Side-chain replacements in a minibinder for a ribonuclease HI family protein

Our target is a ribonuclease HI family protein from Berkelbacteria bacterium, or possibly one domain of it: MRELFVYSDGGARGNPGPAGAGAVIVDDRGETLREVSQPLGTMTNNQAEYWAVILILEQVLDLLQTGYVVDRVDYRMDSQLIVEQLAGNYRVKNLGLKPLFERVRSLLARLLVPIEFSHIPRRLNTQADALANQAMDAVMAGANYHVPTL

The starting design is a 66-residue minibinder: QSVFASEDEVDKDLLYAQMREKYKEGGRKKTADWFAKIYEKGPGSNELLNAYFIAVRKLRKIYDNQ

Folding the sequences together gives this model.
Amino acid sequence: MRELFVYSDGGARGNPGPAGAGAVIVDDRGETLREVSQPLGTMTNNQAEYWAVILILEQVLDLLQTGYVVDRVDYRMDSQLIVEQLAGNYRVKNLGLKPLFERVRSLLARLLVPIEFSHIPRRLNTQADALANQAMDAVMAGANYHVPTL
Amino acid sequence: QSVFASEDEVDKDLLYAQMREKYKEGGRKKTADWFAKIYEKGPGSNELLNAYFIAVRKLRKIYDNQ
């Protein structure tokens, strides 16, 4: 059995505030295959979390299109709320989150292998957290970046 | 007993045995909290995280499906 381990984190300095997405894809040998560190402009913490999911799922789909073979995806996040929303246990009622959630559902519909979303403690999510902070720092520093759109 | 043999080495059998005991005691949450303390003090490798999450899935199948 071959697995991909996916970690994501999104955050903002203020809620809303300068925001960034961080994520990684790790293979079953511990090698990092893909990284995302994406400045997001200004948004809420939960919006940034959803953008991290969107961006790394696009990378998962791209990786699989190159012919990379796996039997499943194990997805880890440190937001219990969003894990429960993505697992189908909570409805997404927030108007600011709903379009992002729908984009994630669209990406998941294209995924041809099983995926499981799990909550993990923040201190086990260190790589994604570092990448999200790097992205937030870039926003705060006034760096040039492209804001992703749906 | 520490599950670290050295900075870069993990005794995966000892890790699983200790995780099993924590899982029996307080499920996934207790196991994750215990492991996070070890992870903070160690090298923080992806191999250790992989070993942890593979073991968690095994323990879920044994204890959460009862």
């Amino acid at each position: 059995m071959r697995e991909l381990f996916v970690y994501s984190d999104g955050g903002a300095r203020g809620n809303p505030g300068p925001a960034g997405a961080g994520a990684v894809i790790v293979d079953d040998r511990g090698e990092t295959l893909r990284e995302v560190s994406q400045p997001l402009g200004t948004m809420t913490n939960n919006q940034a979390e959803y953008w991290a999911v969107i961006l790394i799922l696009e990378q998962v789909l791209d990786l699989l299109q190159t012919g990379y073979v796996v039997d499943r995806v194990d997805y880890r996040m440190d937001s219990q709320l969003i894990v429960e929303q993505l697992a189908g246990n909570y409805r997404v009622k927030n108007l600011g989150l709903k379009p992002l959630f729908e984009r994630v559902r669209s990406l998941l519909a294209r995924l041809l292998v099983p995926i499981e979303f799990s909550h993990i403690p923040r201190r086990l999510n260190t790589q994604a957290d570092a990448l999200a902070n790097q992205a937030m720092d870039a926003v705060m520093a006034g760096a040039n970046y492209h804001v992703p759109t749906l | 007993q520490s599950v670290f043999a050295s900075e870069d080495e993990v005794d995966k059998d000892l890790l699983y045995a200790q995780m099993r005991e924590k899982y029996k005691e307080g499920g996934r949450k207790k196991t994750a909290d215990w492991f996070a303390k070890i992870y903070e003090k160690g090298p923080g490798s992806n191999e250790l995280l992989n070993a942890y999450f593979i073991a968690v899935r095994k323990l879920r199948k044994i204890y959460d499906n009862q």

The site we will look at on the target includes a strand surface carrying Glu3, Phe5, Tyr7, Arg72, Asp74 and Arg76. Nearby are the stretch from Val26 to Thr32 and a segment that runs from Glu116 through a loop into a helix bearing Arg123, Leu124 and Gln127. Every structure and binding outcome here comes from computation, and none is measured.

Each mutant is made from the best design so far, which we call the template, and is compared with it. The replacements are always in the binder. Our first template is the starting design, which the modelling cannot place on the target with confidence.

Mutant 1. We change asparagine 46 to glutamate and arginine 57 to methionine, and the predicted result is a loss of binding relative to the template. Both positions lie in the binder's third helix. One replacement adds a negative charge and the other removes a positive one, but neither design has a dependable placement, so contacts cannot explain the loss. We keep neither replacement.

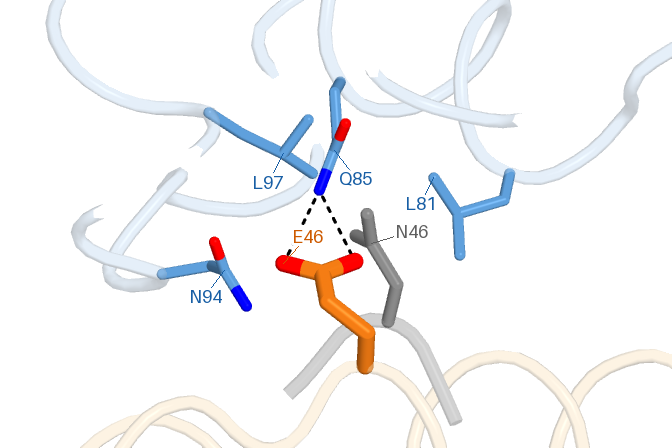
Asparagine 46 to glutamate, with the template overlaid on the mutant's pose near target Leu81, Gln85, Asn94 and Leu97; in the close-ups, the old side chain is gray, the new one orange and target residues blue. Here and below, any dashes link polar atoms that lie close in one sampled model; only those that persist from model to model count as bonds in the text.

Mutant 2. With asparagine 50 to valine, the mutant is predicted to underperform the template. This puts a branched, nonpolar side chain in place of an amide in the third helix. Valine is generally a modest helix former, but the binding arrangement remains uncertain and the cause is unknown. Asn50 stays.

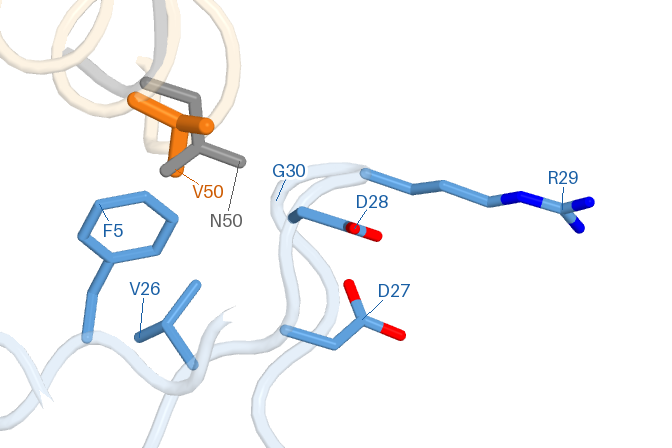
Asparagine 50 to valine, shown with target Phe5 and Val26 through Gly30.

Mutant 3. For phenylalanine 53 to asparagine, the computed affinity declines from that of the template. A large aromatic ring in the third helix gives way to a small polar group. Again there is no reliable interface to inspect, and the starting design remains our template.

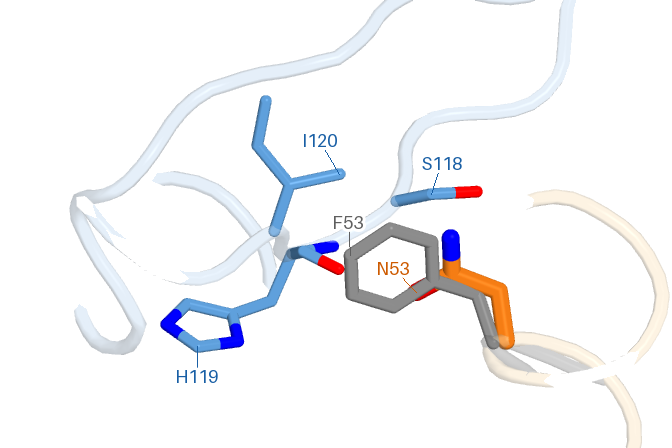
Phenylalanine 53 to asparagine, with the template overlaid on the mutant's pose near target Ser118, His119 and Ile120.

Mutant 4. Now we combine glutamate 47 to lysine with phenylalanine 53 to asparagine, and predicted binding shows a large gain over the template. For the first time, the binder has a well-defined position. Its Lys47 rests against target Arg29. Its Asn53 sits against target Phe5 and Arg76, hydrogen bonds to Tyr7, and has a backbone hydrogen bond with Arg76.

Asn53 alone was a loss, so Lys47 makes the difference between these two mutants, although we have not seen Lys47 on its own. Perhaps removing a negative charge helps near the target's Asp27 and Asp28. Both replacements are carried into the new template.

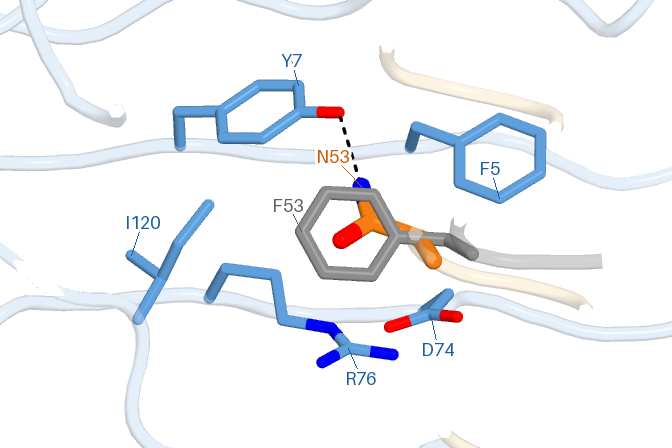
Phenylalanine 53 to asparagine, shown with target Phe5, Tyr7, Asp74, Arg76 and Ile120.

Mutant 5. Asparagine 50 to tyrosine, together with asparagine 53 to glutamine, is predicted to fall far short of the template. In the template, binder Asn50 touches target Phe5 and hydrogen bonds to the backbone of Asp27, while Asn53 reaches Tyr7. The mutant no longer docks convincingly. Both new side chains are longer, which may spoil closely spaced hydrogen bonds, but we cannot divide the blame. Both asparagines stay.

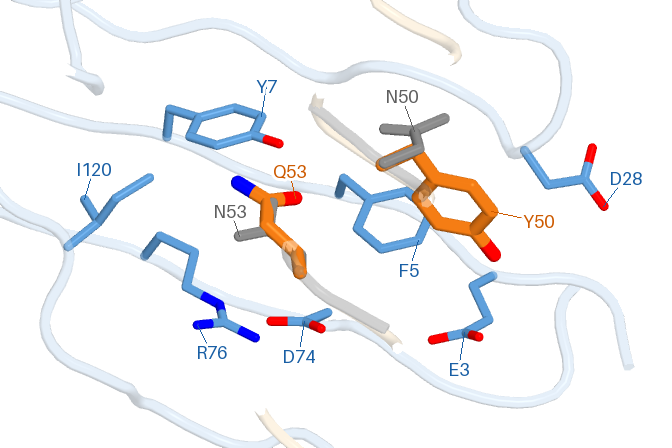
Asparagine 50 to tyrosine and asparagine 53 to glutamine, overlaid on the template's pose with target Phe5, Tyr7, Asp28 and Arg76.

Mutant 6. For isoleucine 54 to leucine, the modelled affinity drops sharply. Binder Ile54, in the third helix, lies against target Phe5, and with leucine the placement becomes uncertain. These side chains have the same size and differ in where they branch, so the contact probably depends on shape as well as hydrophobicity. We keep Ile54.

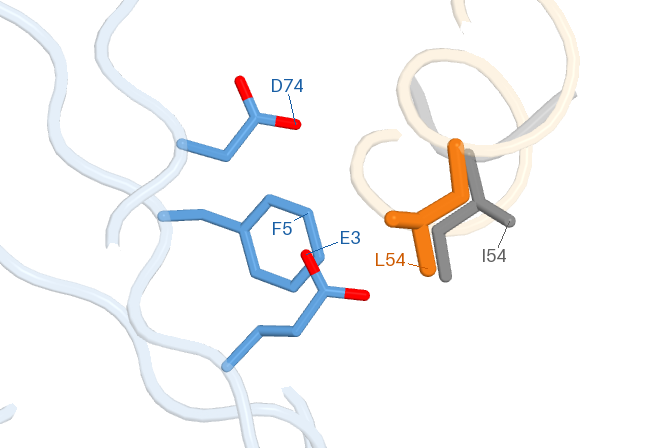
Isoleucine 54 to leucine, overlaid on the template's pose with target Glu3, Phe5 and Asp74.

Mutant 7. Next comes asparagine 46 to aspartate, and the predicted result is a large loss of binding. Binder Asn46 nestles against target Val26 and Gly30, with hydrogen bonds to the Gly30 backbone, Thr32 and Gln127. The aspartate mutant has no dependable pose. Aspartate has nearly the same shape, but it is charged and its side chain cannot donate a hydrogen bond, so this spot likely needs the neutral amide. Asn46 stays.

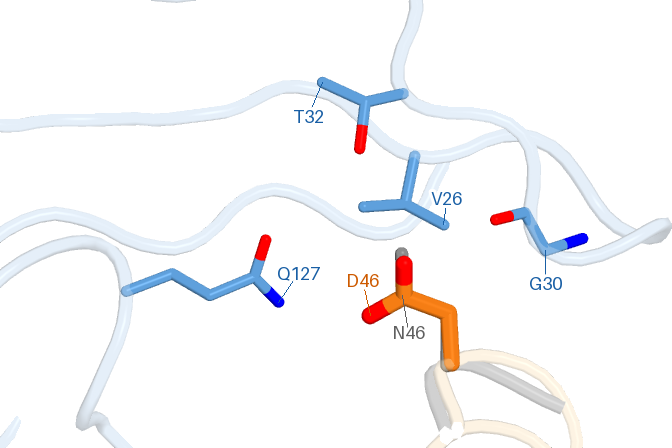
Asparagine 46 to aspartate, overlaid on the template's pose with target Val26, Gly30, Thr32 and Gln127.

Mutant 8. The mutant with phenylalanine 35 to asparagine and alanine 36 to proline is expected to perform far below the template. We are now in the binder's second helix, where Phe35 leans on target Leu124 and Ala36 meets both Arg123 and Leu124. The defined interface disappears. Losing a nonpolar ring and putting proline inside a helix are both plausible causes, and we discard the pair.

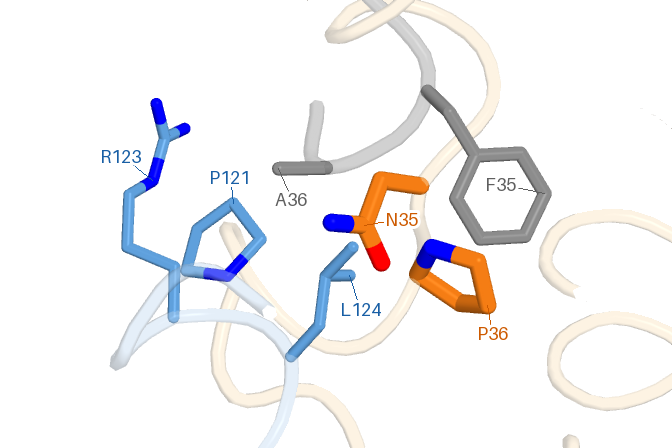
Phenylalanine 35 to asparagine and alanine 36 to proline, overlaid on the template's pose with target Pro121, Arg123 and Leu124.

Mutant 9. For aspartate 33 to serine with tyrosine 39 to lysine, computed affinity declines steeply. In the second helix, binder Asp33 only grazes target Arg123, whereas Tyr39 lies against Leu124. The mutant cannot be placed reliably. Lysine trades a broad ring for a positive charge near an arginine-bearing helix, which could be costly, but this mutant alone cannot separate the replacements. The template is unchanged.

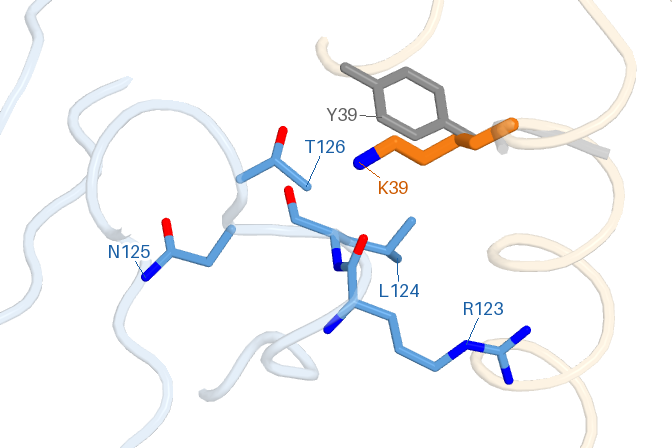
Tyrosine 39 to lysine, overlaid on the template's pose with target Arg123, Leu124, Asn125 and Thr126.

Mutant 10. We examine aspartate 33 to serine by itself, and the predicted result is rough parity with the template. Serine brushes target Arg123 just as lightly as aspartate does. This position seems to contribute little, which points to the Tyr39 replacement as the likely source of the previous loss. The template keeps Asp33.

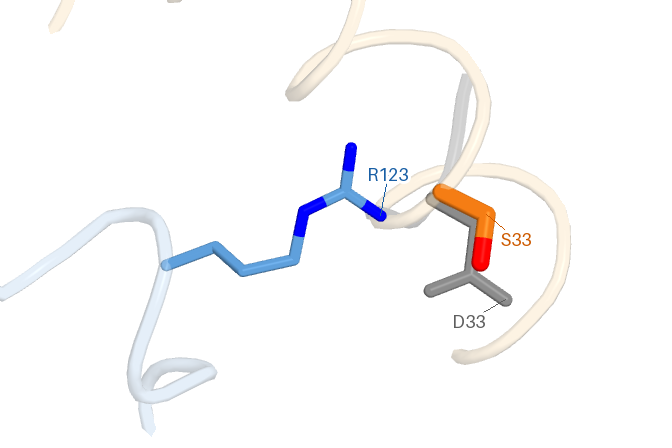
Aspartate 33 to serine, shown with target Arg123.

Mutant 11. With glutamate 40 to tyrosine, the mutant is predicted to underperform the template by a wide margin. Binder Glu40, in the second helix, forms a salt bridge with target Arg123. Tyrosine cannot supply that negative charge, and the binder's position becomes doubtful. The charge pair appears to be an anchor, though the ring's bulk may also interfere. Glu40 stays.

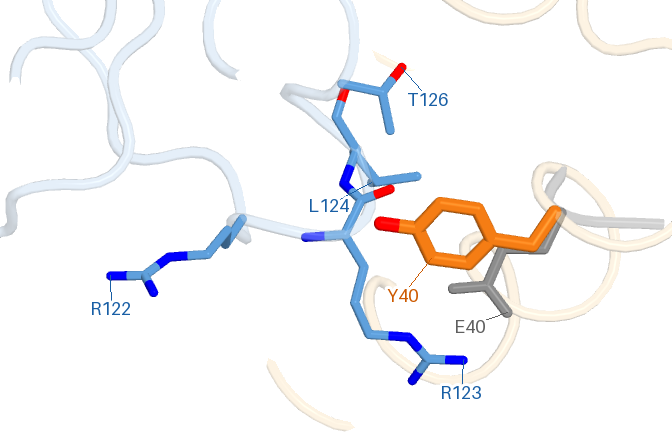
Glutamate 40 to tyrosine, overlaid on the template's pose with target Arg122, Arg123, Leu124 and Thr126.

Mutant 12. For lysine 37 to glutamate, the modelled affinity improves on the template. Binder Lys37 makes only glancing contact with target Arg123, which shares its charge. Glu37 forms a salt bridge with that arginine, about one helical turn from Glu40. The gain probably comes from turning a mild repulsion into an attraction, and Glu37 joins the template.

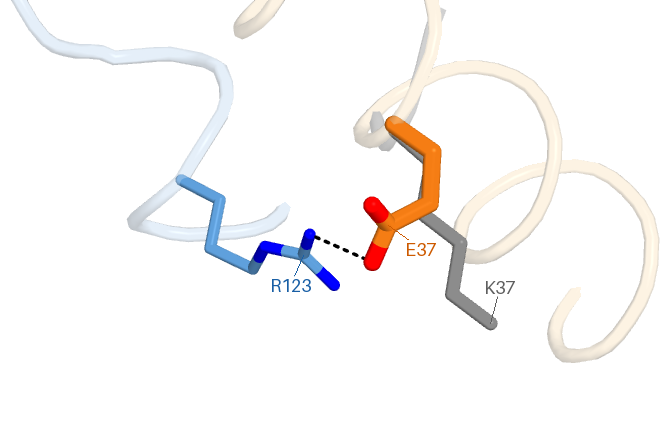
Lysine 37 to glutamate, shown with target Arg123.

Mutant 13. We pair alanine 32 to glutamine with valine 56 to glutamate, and predicted binding shows a gain. In the second helix, binder Gln32 rests on target Pro121, as alanine did. In the third, Val56 had no consistent partner, while Glu56 forms a salt bridge with target Arg76. That new bridge is an appealing explanation, but neither replacement is tested alone. Both are carried forward.

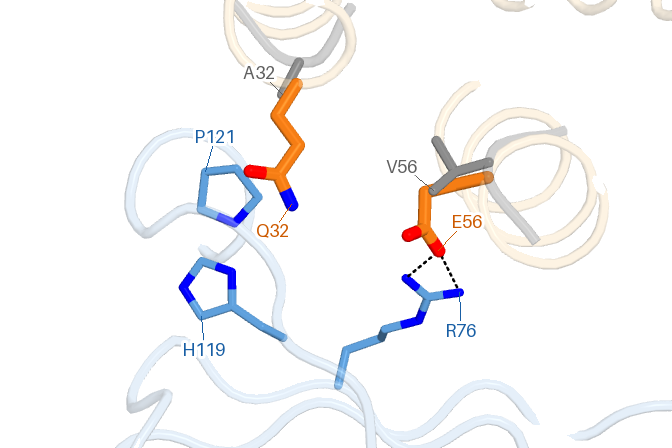
Alanine 32 to glutamine and valine 56 to glutamate, shown with target Arg76, His119 and Pro121.

Mutant 14. Glutamine 32 to glutamate, combined with lysine 61 to aspartate, is predicted to do far worse than the template. Binder Glu32 still touches target Pro121. In the third helix, Asp61 turns a like-charge encounter with target Arg72 into a salt bridge, but comes close to the negative Glu3.

Contacts shift elsewhere too. Binder Glu37 loses its bridge to Arg123, Arg28 switches its hydrogen bond from the His119 backbone to Ser118, Asn46 trades packing with Val26 for Gln127, and Tyr39 gains a hydrogen bond to Thr126. The new repulsion and this rearrangement may outweigh the added bridge. We keep neither replacement.

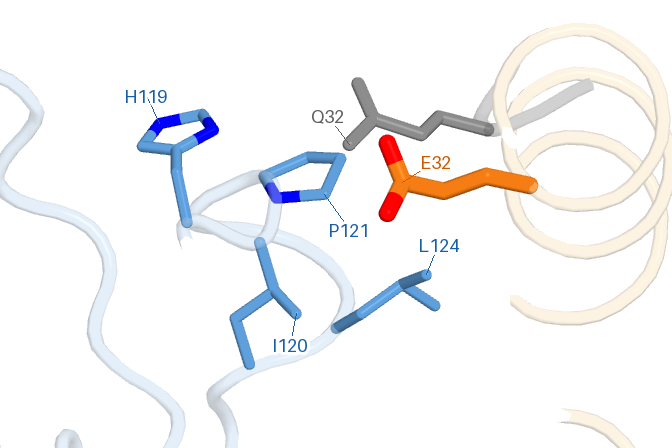
Glutamine 32 to glutamate, shown with target His119, Ile120, Pro121 and Leu124.

Mutant 15. For arginine 28 to leucine with isoleucine 54 to tyrosine, computed affinity falls a long way. Binder Arg28, in the second helix, hydrogen bonds to the backbone of target His119 despite lying near the positive Arg76. Leu28 makes no lasting contact. Tyr54 still meets target Phe5, though it may fit poorly where even leucine was costly. Either replacement could be responsible, and the template stands.

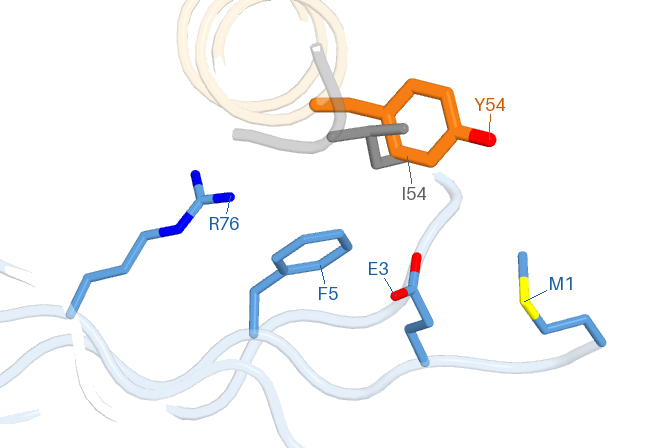
Isoleucine 54 to tyrosine, shown with target Met1, Glu3, Phe5 and Arg76.

Mutant 16. We return asparagine 53 to phenylalanine, and the predicted result is a loss relative to the template. The ring lies against target Arg76, Ile120 and Leu124, but gives up the Phe5 contact and the hydrogen bonds with Tyr7 and Arg76. Binder Glu56 also loses its bridge to Arg76, and Tyr52 leaves Leu124. New hydrogen bonds from binder Tyr39 to Thr126 and Asn46 to Thr32 apparently do not compensate. Asn53 stays, and since it was a loss in the starting design, its value seems to depend on the surrounding residues.

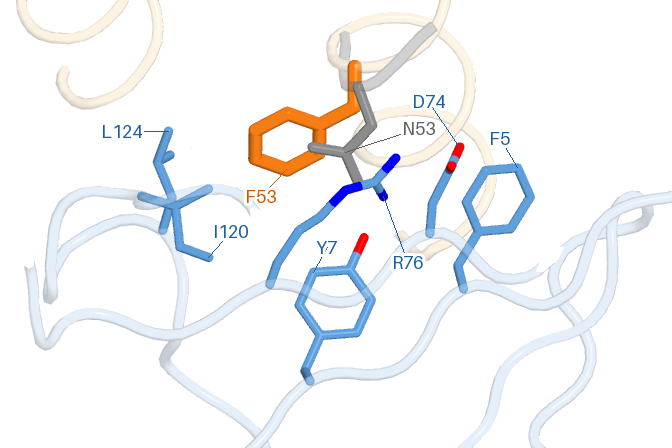
Asparagine 53 to phenylalanine, shown with target Phe5, Tyr7, Asp74, Arg76, Ile120 and Leu124.

The best design overall is mutant 13, which carries Gln32, Glu37, Lys47, Asn53 and Glu56. It has a confidently modelled interface and is predicted to bind far better than the starting design.

Here is its sequence: QSVFASEDEVDKDLLYAQMREKYKEGGRKKTQDWFAEIYEKGPGSNKLLNAYNIAERKLRKIYDNQ

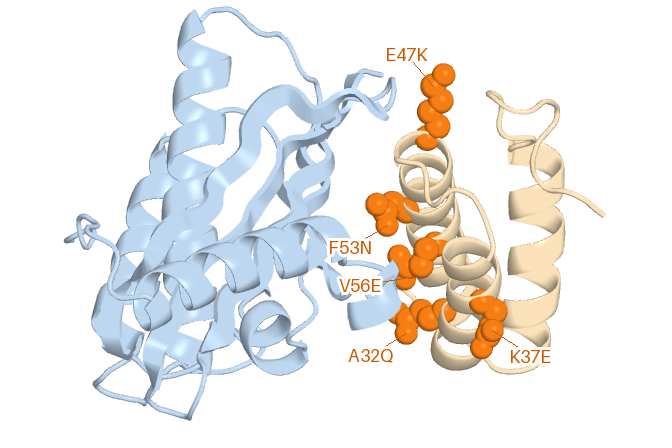
The final complex, with the target in pale blue, the binder in pale orange and side chains that differ from the start as orange spheres.

So what does this target want? Along the binder's third helix, the predictions favor short, neutral amides at 46, 50 and 53, hydrogen bonding to the target's Gly30, Asp27 and Tyr7. They favor Lys47 in company with Asn53, and isoleucine at 54 against target Phe5. Along the second helix, they favor keeping Phe35, Ala36 and Tyr39 around target Leu124, with Tyr39 the best supported individually.

The predictions also favor glutamates at 37 and 40 facing target Arg123 and, less certainly, one at 56 facing Arg76. Binder Arg57 bridges to target Glu3 and Asp74, and Arg60 to Glu116, although neither is tested alone. Position 33 tolerates serine.

The changes to avoid, by these predictions, are an acid at 46, a different shape at 54 and the loss of the glutamate at 40. Longer side chains at 50 and 53, proline in the second helix and removal of Arg28 are suspect, though each is seen only in combination. Finally, the predictions favor a new salt bridge where it suits the neighboring charges and leaves the existing contacts in place.